The target is a type II toxin-antitoxin system RelE/ParE family toxin from Sphingomonadaceae.

Target sequence: MKLEFAAEAEADLEAIAAFIARDSLQQALRFIAELREACESLTTFPRRFPVAHQDKRGEVRKALYGNYLIFFKIEEETIYVIHILHGATDYEVRFPAP

Starting antibody Fv, numbered sequentially along each chain: VH: EVQLQESGPSLVKPSQTLSLTCSVTGDSVRFGVWSWIRKFPGNKLEYMGYIDFSGSITYHPSLKSRISITRDTSKNQYYLQLNSVTTEDTATYYCARGLLEYWGQGTSVTVSS VL: DIVLTQSPATLSVTPGDSVSLSCRASQSIESFLHWYQQKSHESPRLLIKYASTLESGIPSRFSGSGSGTDFTLSINSVETEDFGMYFCQQNYETHATFGGGTKLEIK

In silico complex, binder last:
């Protein structure tokens, strides 16, 4: 199963890295690596995660890592990560990402 | 290199609790999917359950009343507890990671009076 | 429960033969089907993931095909080290199940 990141998810990762890097570049790099590793783990039982939203193209699921939610879709043999947002974010207004 | 090693008793009496430890090196149990599988006499495999990076736990429906899978990220270990064992629980027990691309060597457990 | 049915239960062959092993699911599992080999006194080894993707380090004589409910593991020109048990496993929903296994043995 293939893992892909939408442009918006890559931008989310960069924003998270930039936020943490204000205090520590080392911590930012470590946490981004952790988030990417959590995303890799989505491919094993992707349907174990609850549906967070329904958009025009199908179901968007969410997985929790730390204080962040990983939003993704399952399309054939591909996991598409579409957003990675802080859990306090009002994420309902941000879906879907084209 | 990821390595998994099972440890625990090789003999357990009926009605007791079987407790096994999987020690992991080369990777963190914080990430991925960490599973317990057993192989019965007669070469039948059973996927017992898993714990994942989010702390979610899923058990085989036939075991859900007796099984517990937990982890300790500070020791880089995860655990199987199987309550109220019978001779039918005699098997080789494996820990495994992910799509089961990494397996421990297995530990033989006999349930006998 | 998604039931995986493997056939045949035993397959007796001579080294050099080409063989196919069947796994059938009780409902569609798309391509969420994986193949494992277990030789005597060894831990299982992942061969094929997601129906058709060869795991790194596995010889190219192994291949997988199928989707939905019908899946096949093929071994082109069986070698002596290939004898043993073969299992299919699905991870489509929230918990996994294994097939009953196929024993590949020397004729």

All structures here are computer models, and their binding effects are predicted rather than measured.

## VL Y50R

VL Tyr50, in CDR-L2, lies against the target's Met1 and hydrogen-bonds to the Thr43 backbone. Is Y50R a neutral change for predicted binding? Yes. Arginine keeps Met1 and trades the hydrogen bond for a salt bridge with Glu77, apparently an even exchange. The starting design remains the parent, the best so far, on which each replacement is made.

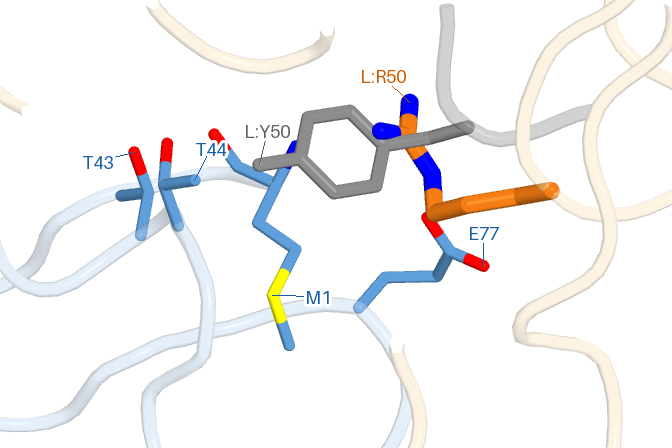
VL Y50R, old side chain in gray and new in orange, with target Met1, Thr43 and Glu77 in blue. Throughout, dashed lines are the polar contacts of just the one model drawn; a bond that most other predictions lack is treated as absent in the text.

## VL Y50N

Does Y50N, which shortens that same VL side chain, lose predicted affinity? No, affinity is preserved. Asparagine only grazes Met1 and Glu77, while VL Thr94 picks up the target's Arg48. Tyrosine's contacts seem dispensable, though it stays in the parent.

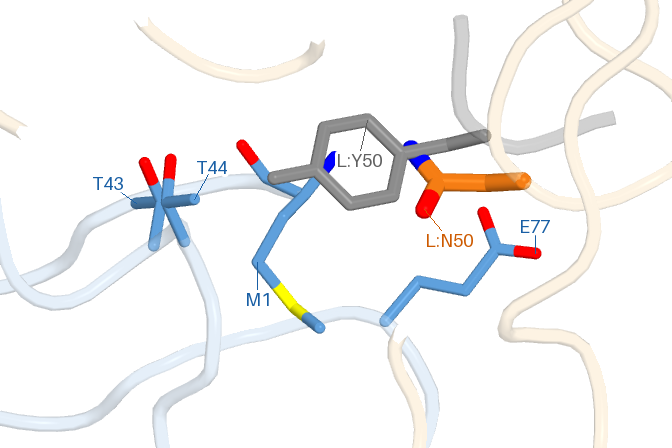
VL Y50N near target Met1, Thr43 and Glu77.

## VH Y50F and F53V

In CDR-H2, VH Tyr50 touches the target's Phe45 and Arg48, and Phe53 covers Ala38, Ser41, Leu42 and Phe49. Do Y50F and F53V together damage binding? They do; predicted binding suffers. Phe50 keeps both partners, but Val53 reaches only Ala38 and Tyr65, and VH Gly32 loses its backbone hydrogen bond to Ser41. The missing ring is the likelier cause, although the pair is not separated.

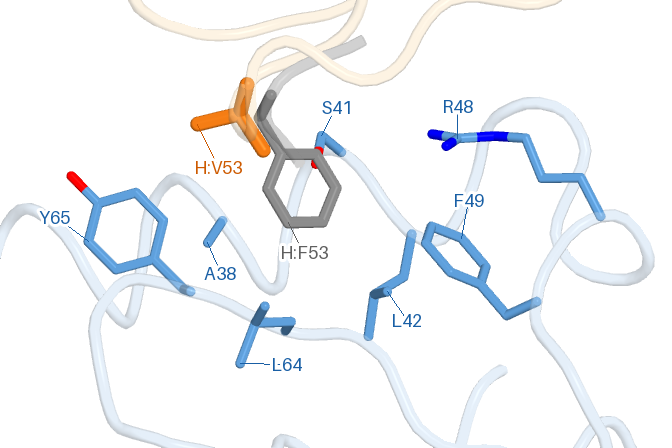
VH F53V among target Ala38, Ser41, Leu42, Phe49 and Tyr65.

## VH L99N

VH Leu99, in CDR-H3, just brushes the target's Thr44. Is L99N enhancing, neutral or detrimental? Enhancing, by prediction. Asparagine sits against Thr44 and hydrogen-bonds to it and to the Thr43 backbone, probably satisfying polar groups that leucine cannot. Meanwhile VL Tyr50 moves its hydrogen bond from Thr43 to the Met1 backbone. This design becomes the parent.

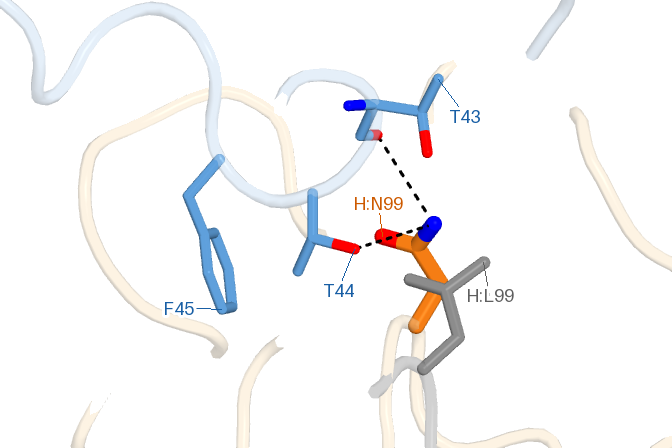
VH L99N beside target Thr43, Thr44 and Phe45.

## VL F32W and H95T

VL Phe32, in CDR-L1, now rests on the target's Met1, and His95, in CDR-L3, skims Phe45. Is predicted binding lower or higher after F32W and H95T? Higher. Tryptophan spans Met1 and Pro46, Thr95 remains marginal, and VL Tyr92 gains a backbone hydrogen bond to Arg47. The broader ring may bury more nonpolar surface, but neither replacement is tested alone. Both are carried forward.

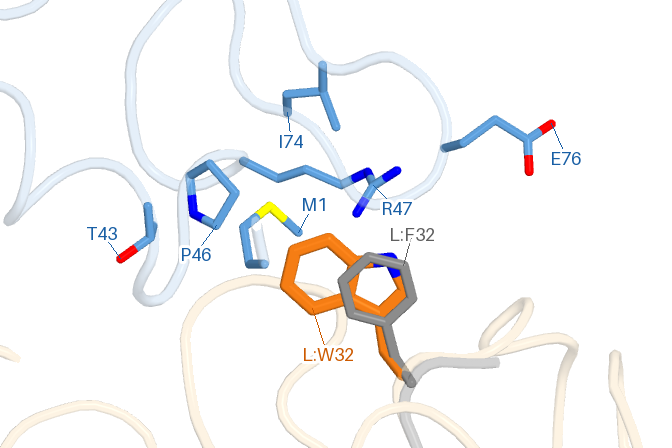
VL F32W near target Met1, Pro46 and Arg47.

## VL Y92F

VL Tyr92 lies along the target's Arg47 and bonds to it through the backbone. Does Y92F gain or lose affinity against the parent? Neither; modelled affinity is conserved. Both contacts survive, suggesting that the hydroxyl adds little. The parent is unchanged.

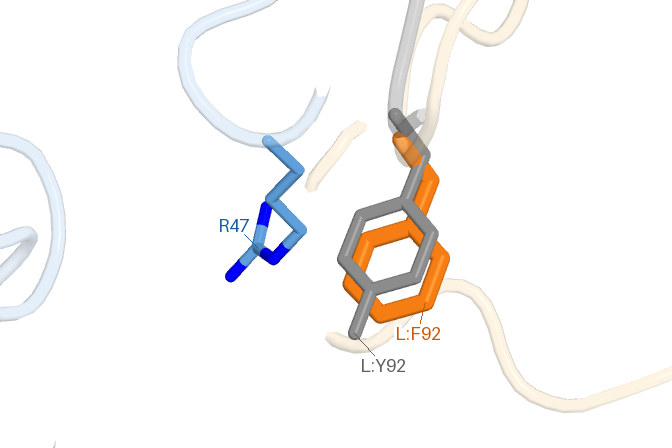
VL Y92F with target Arg47.

## VL A96V

VL Ala96, in CDR-L3, meets the target's Phe45. Is A96V a neutral change? No, it is predicted to be strongly detrimental. Valine still touches Phe45, but VH framework residue Tyr47 no longer does, and VH Phe53 loses Tyr65. A branched side chain probably crowds the cradle that both chains form around Phe45.

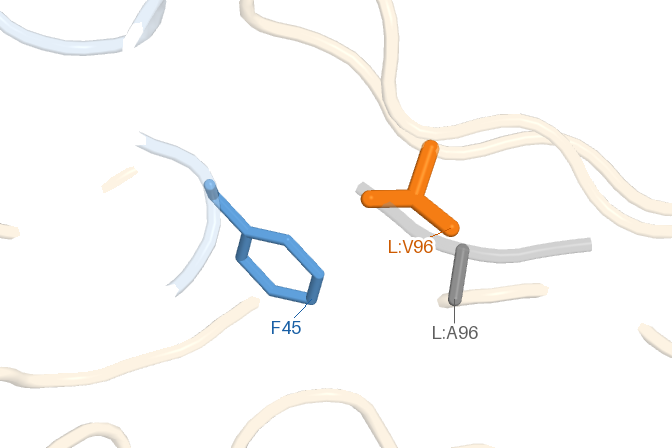
VL A96V against target Phe45.

## VH N99F

VH Asn99 hydrogen-bonds to the target's Thr43 and Thr44. Does the N99F variant lose affinity? Yes, the predicted loss is large. Phenylalanine makes neither bond and hardly reaches Thr44. Like leucine, it seems a poor match for this polar spot.

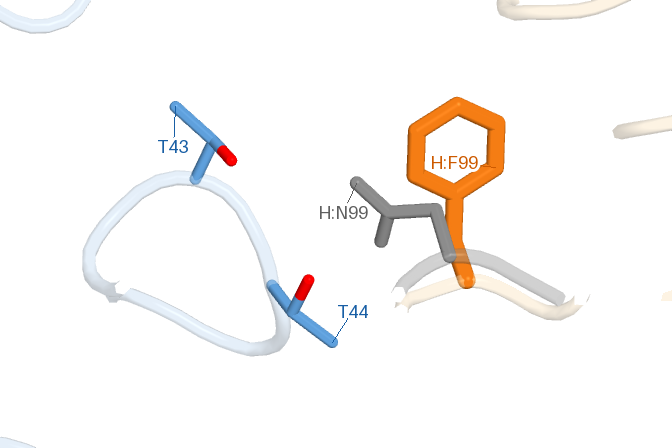
VH N99F near target Thr43 and Thr44.

## VH N99E

Does N99E, putting an acid in place of that same hydrogen-bonding VH amide, damage binding? It does; computed binding suffers. Glutamate makes only glancing contact with Met1, Thr43 and Thr44. Polarity alone seems insufficient: glutamate is longer and, when charged, cannot donate a hydrogen bond to a backbone carbonyl. Asn99 stays.

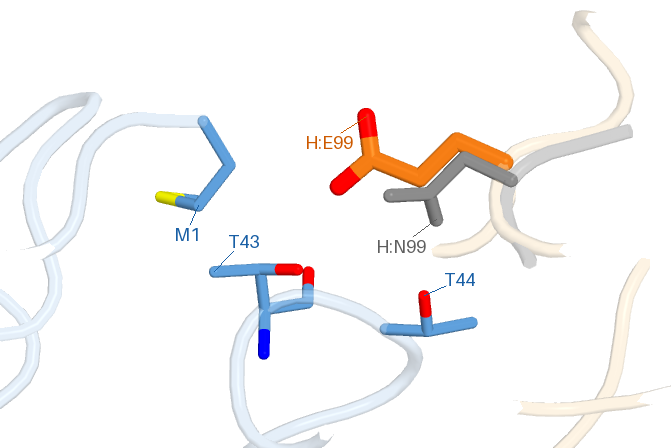
VH N99E near target Met1, Thr43 and Thr44.

## VL T95S

VL Thr95 has only light contact with the target's Phe45. How should we classify T95S? Neutral, in the model. Serine is equally peripheral, so the missing methyl probably matters little. The parent keeps threonine.

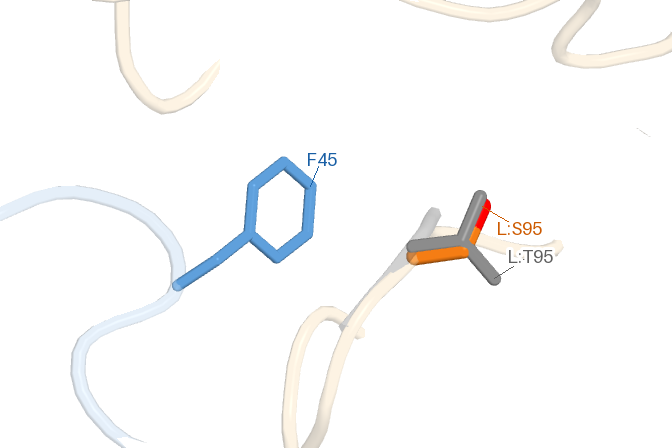
VL T95S beside target Phe45.

## VL W32Y

VL Trp32 covers the target's Met1 and Pro46. Is predicted binding lower or higher after W32Y? Essentially the same. Tyrosine keeps Met1, gives up Pro46, and hydrogen-bonds to Arg47 and the Glu76 backbone. Polar contacts appear to compensate for the smaller ring. Tryptophan is retained.

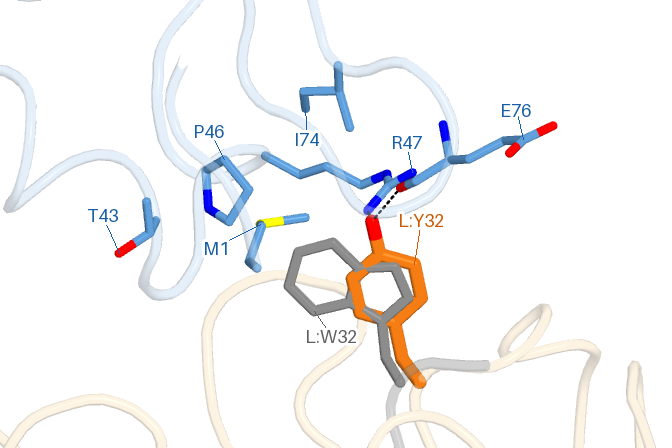
VL W32Y among target Met1, Pro46, Arg47 and Glu76.

## VH S54R

VH Ser54, in CDR-H2, has no steady contact with the target. Does S54R gain or lose affinity? It gains predicted affinity. Arginine reaches Phe49, though it also brings positive charge close to the target's Arg48. Contact between the long side chain and the aromatic ring may outweigh that repulsion. This is the new parent.

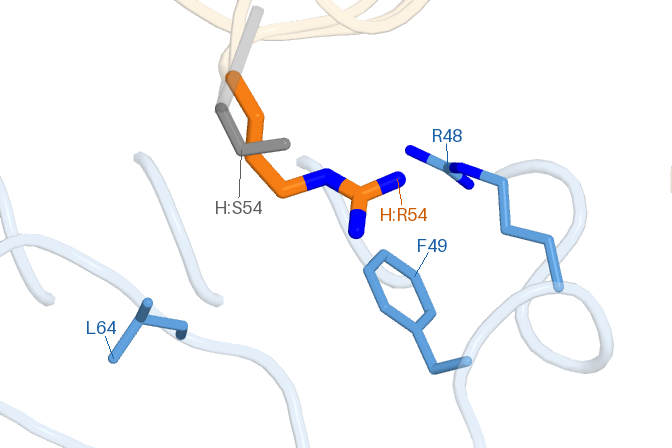
VH S54R near target Arg48 and Phe49.

## VH D52E

VH Asp52 forms a salt bridge with the target's Arg48. Is D52E neutral for predicted binding? Yes. Glutamate preserves the bridge, presumably because these flexible side chains can absorb an extra methylene. Aspartate stays.

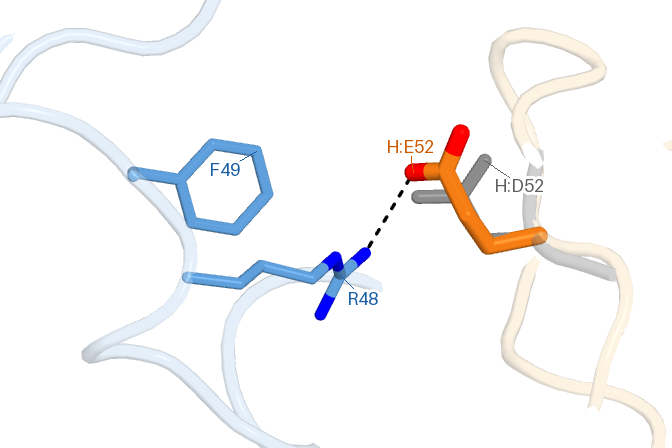
VH D52E with target Arg48 and Phe49.

## VH F31R and VL Y50R

VH Phe31, in CDR-H1, lies across the target's Glu34, Glu37, Ala38 and Tyr65, while VL Tyr50 touches Met1 and Glu77. Does combining F31R with Y50R lose affinity? Yes, predicted affinity falls. Arg31 forms a salt bridge with Glu37 but abandons the other three partners, and VH Arg30 loses its bridge to Glu34. VL Arg50 touches Glu77 and bonds to the Glu76 backbone. Since Y50R was neutral in an earlier parent, suspicion falls on the loss of Phe31's broad packing.

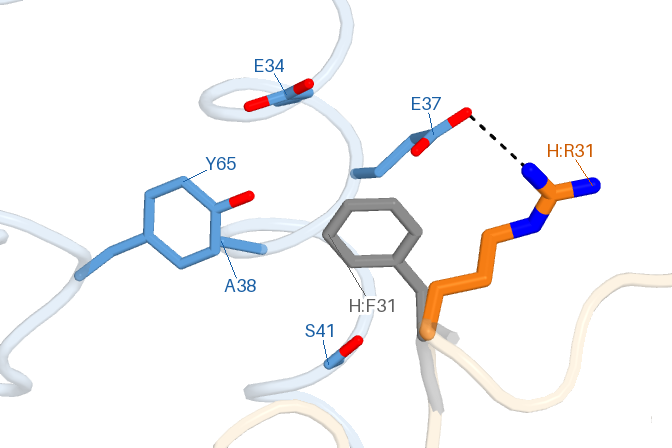
VH F31R near target Glu34, Glu37, Ala38 and Tyr65.

## VL T53K and A96I

VL Thr53, in CDR-L2, grazes the target's Glu77, and Ala96 sits against Phe45. Do T53K and A96I damage binding? They do, by prediction. Lysine settles against Glu77, isoleucine retains Phe45, and VH Asn99 and Leu100 gain Phe45 contacts, but VL Glu30 loses its salt bridge to Arg47. Crowding at position 96 would fit the valine result, though the pair cannot be disentangled.

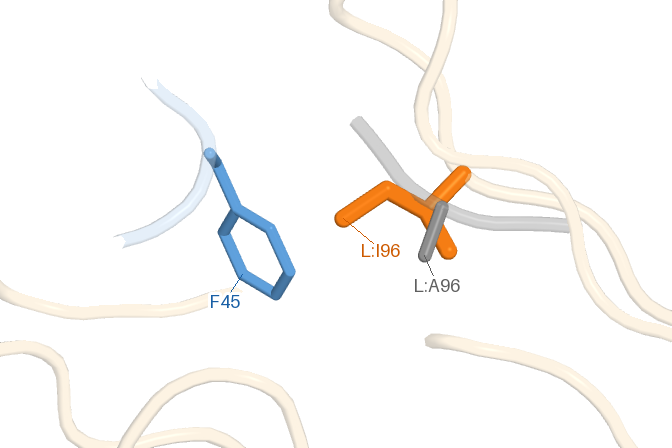
VL A96I at target Phe45, with the old binder overlaid on the new pose.

## VH R30F and F31V

VH Arg30 pairs with the target's Glu34, and Phe31 covers the adjoining helix surface and Tyr65. Are R30F and F31V together enhancing, neutral or detrimental? Severely detrimental, in the model. Phe30 scarcely reaches Tyr65, Val31 keeps only Glu37, and VH Gly32 loses its bond to Ser41. Removing charge pairing and aromatic packing at once probably loosens the loop's hold.

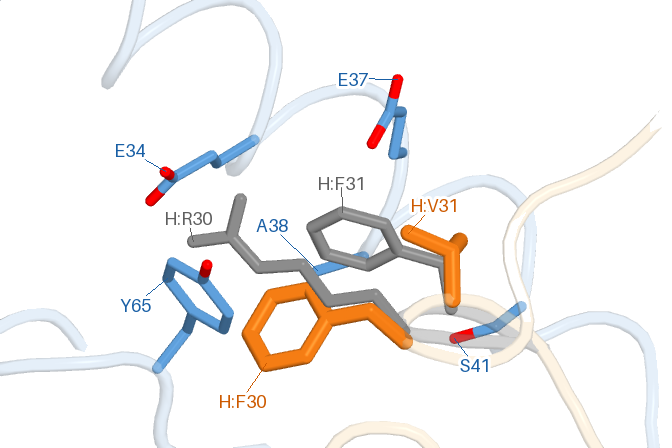
VH R30F and F31V near target Glu34, Glu37, Ser41 and Tyr65.

## VH R54L

VH Arg54 rests on the target's Phe49, close to Arg48. Is predicted binding lower or higher after R54L? Neither. Leucine only brushes Phe49, Leu64 and Tyr65, and VH Tyr50 loses Arg48. Relief from charge repulsion may offset the thinner contact, so a positive charge seems unnecessary here. The parent keeps arginine.

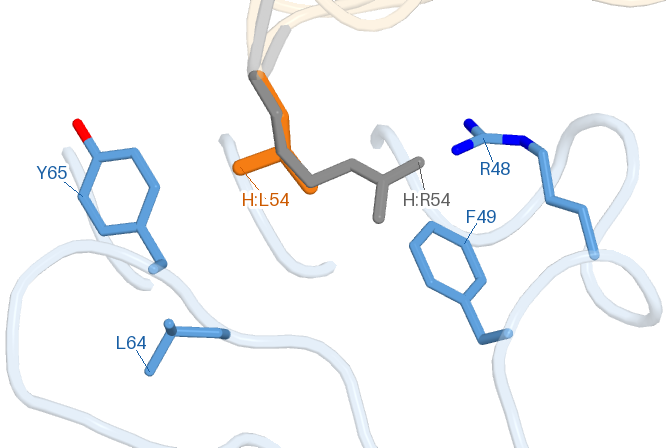
VH R54L near target Arg48, Phe49, Leu64 and Tyr65.

## VH F53Y

VH Phe53 sits among the target's Ala38, Ser41, Phe49 and Tyr65. Does F53Y gain or lose affinity? Neither; computed affinity is conserved. Tyrosine keeps all four contacts and adds a hydrogen bond to the Leu64 backbone, which may merely repay the cost of taking its hydroxyl out of water. Phenylalanine stays.

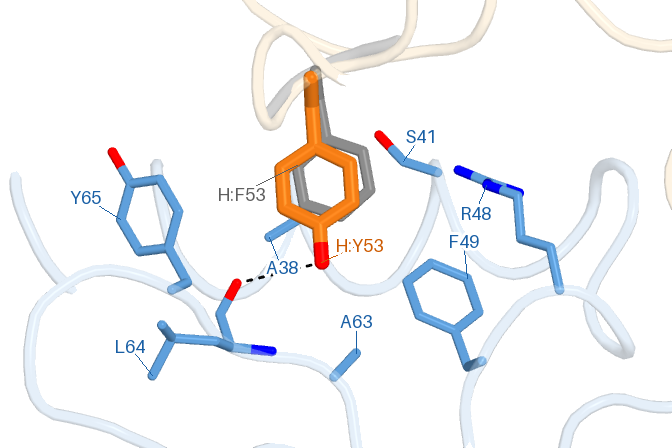
VH F53Y among target Ala38, Ser41, Phe49, Leu64 and Tyr65.

## What this target wants

The best design carries VH S54R and L99N with VL F32W and H95T, and is predicted to bind far better than the start.

Final sequence: VH: EVQLQESGPSLVKPSQTLSLTCSVTGDSVRFGVWSWIRKFPGNKLEYMGYIDFRGSITYHPSLKSRISITRDTSKNQYYLQLNSVTTEDTATYYCARGNLEYWGQGTSVTVSS VL: DIVLTQSPATLSVTPGDSVSLSCRASQSIESWLHWYQQKSHESPRLLIKYASTLESGIPSRFSGSGSGTDFTLSINSVETEDFGMYFCQQNYETTATFGGGTKLEIK

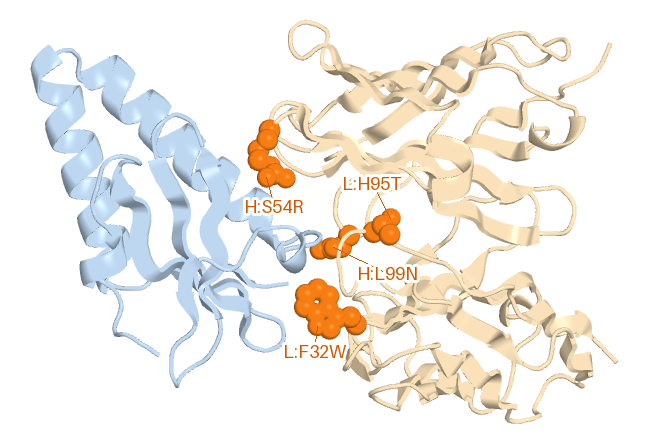
The final complex, target pale blue and binder pale orange, with side chains that differ from the start as orange spheres.

The predictions favor a close cradle for the target's Phe45, built from VH Val33, Tyr47 and Tyr50 and VL Asn91 and Ala96, with position 96 kept small. Beside it, they favor a compact, uncharged amide at VH 99 to hydrogen-bond at Thr43 and Thr44.

Around this core, the favored designs have aromatic rings: VH 31 on the Glu34 to Ala38 helix, VH 53 between Ala38, Phe49 and Tyr65, VL 32 on Met1, and VL 92 along Arg47. They also keep three charge pairs, VH Arg30 with Glu34, an acid at VH 52 with Arg48, and VL Glu30 with Arg47. At VH 54, arginine or leucine can extend toward Phe49, while VL 50 and 95 allow some variety.

The models argue against branched bulk at VL 96, against hydrophobic or acidic residues at VH 99 and, on the evidence of paired replacements only, against giving up the rings at VH 31 and 53.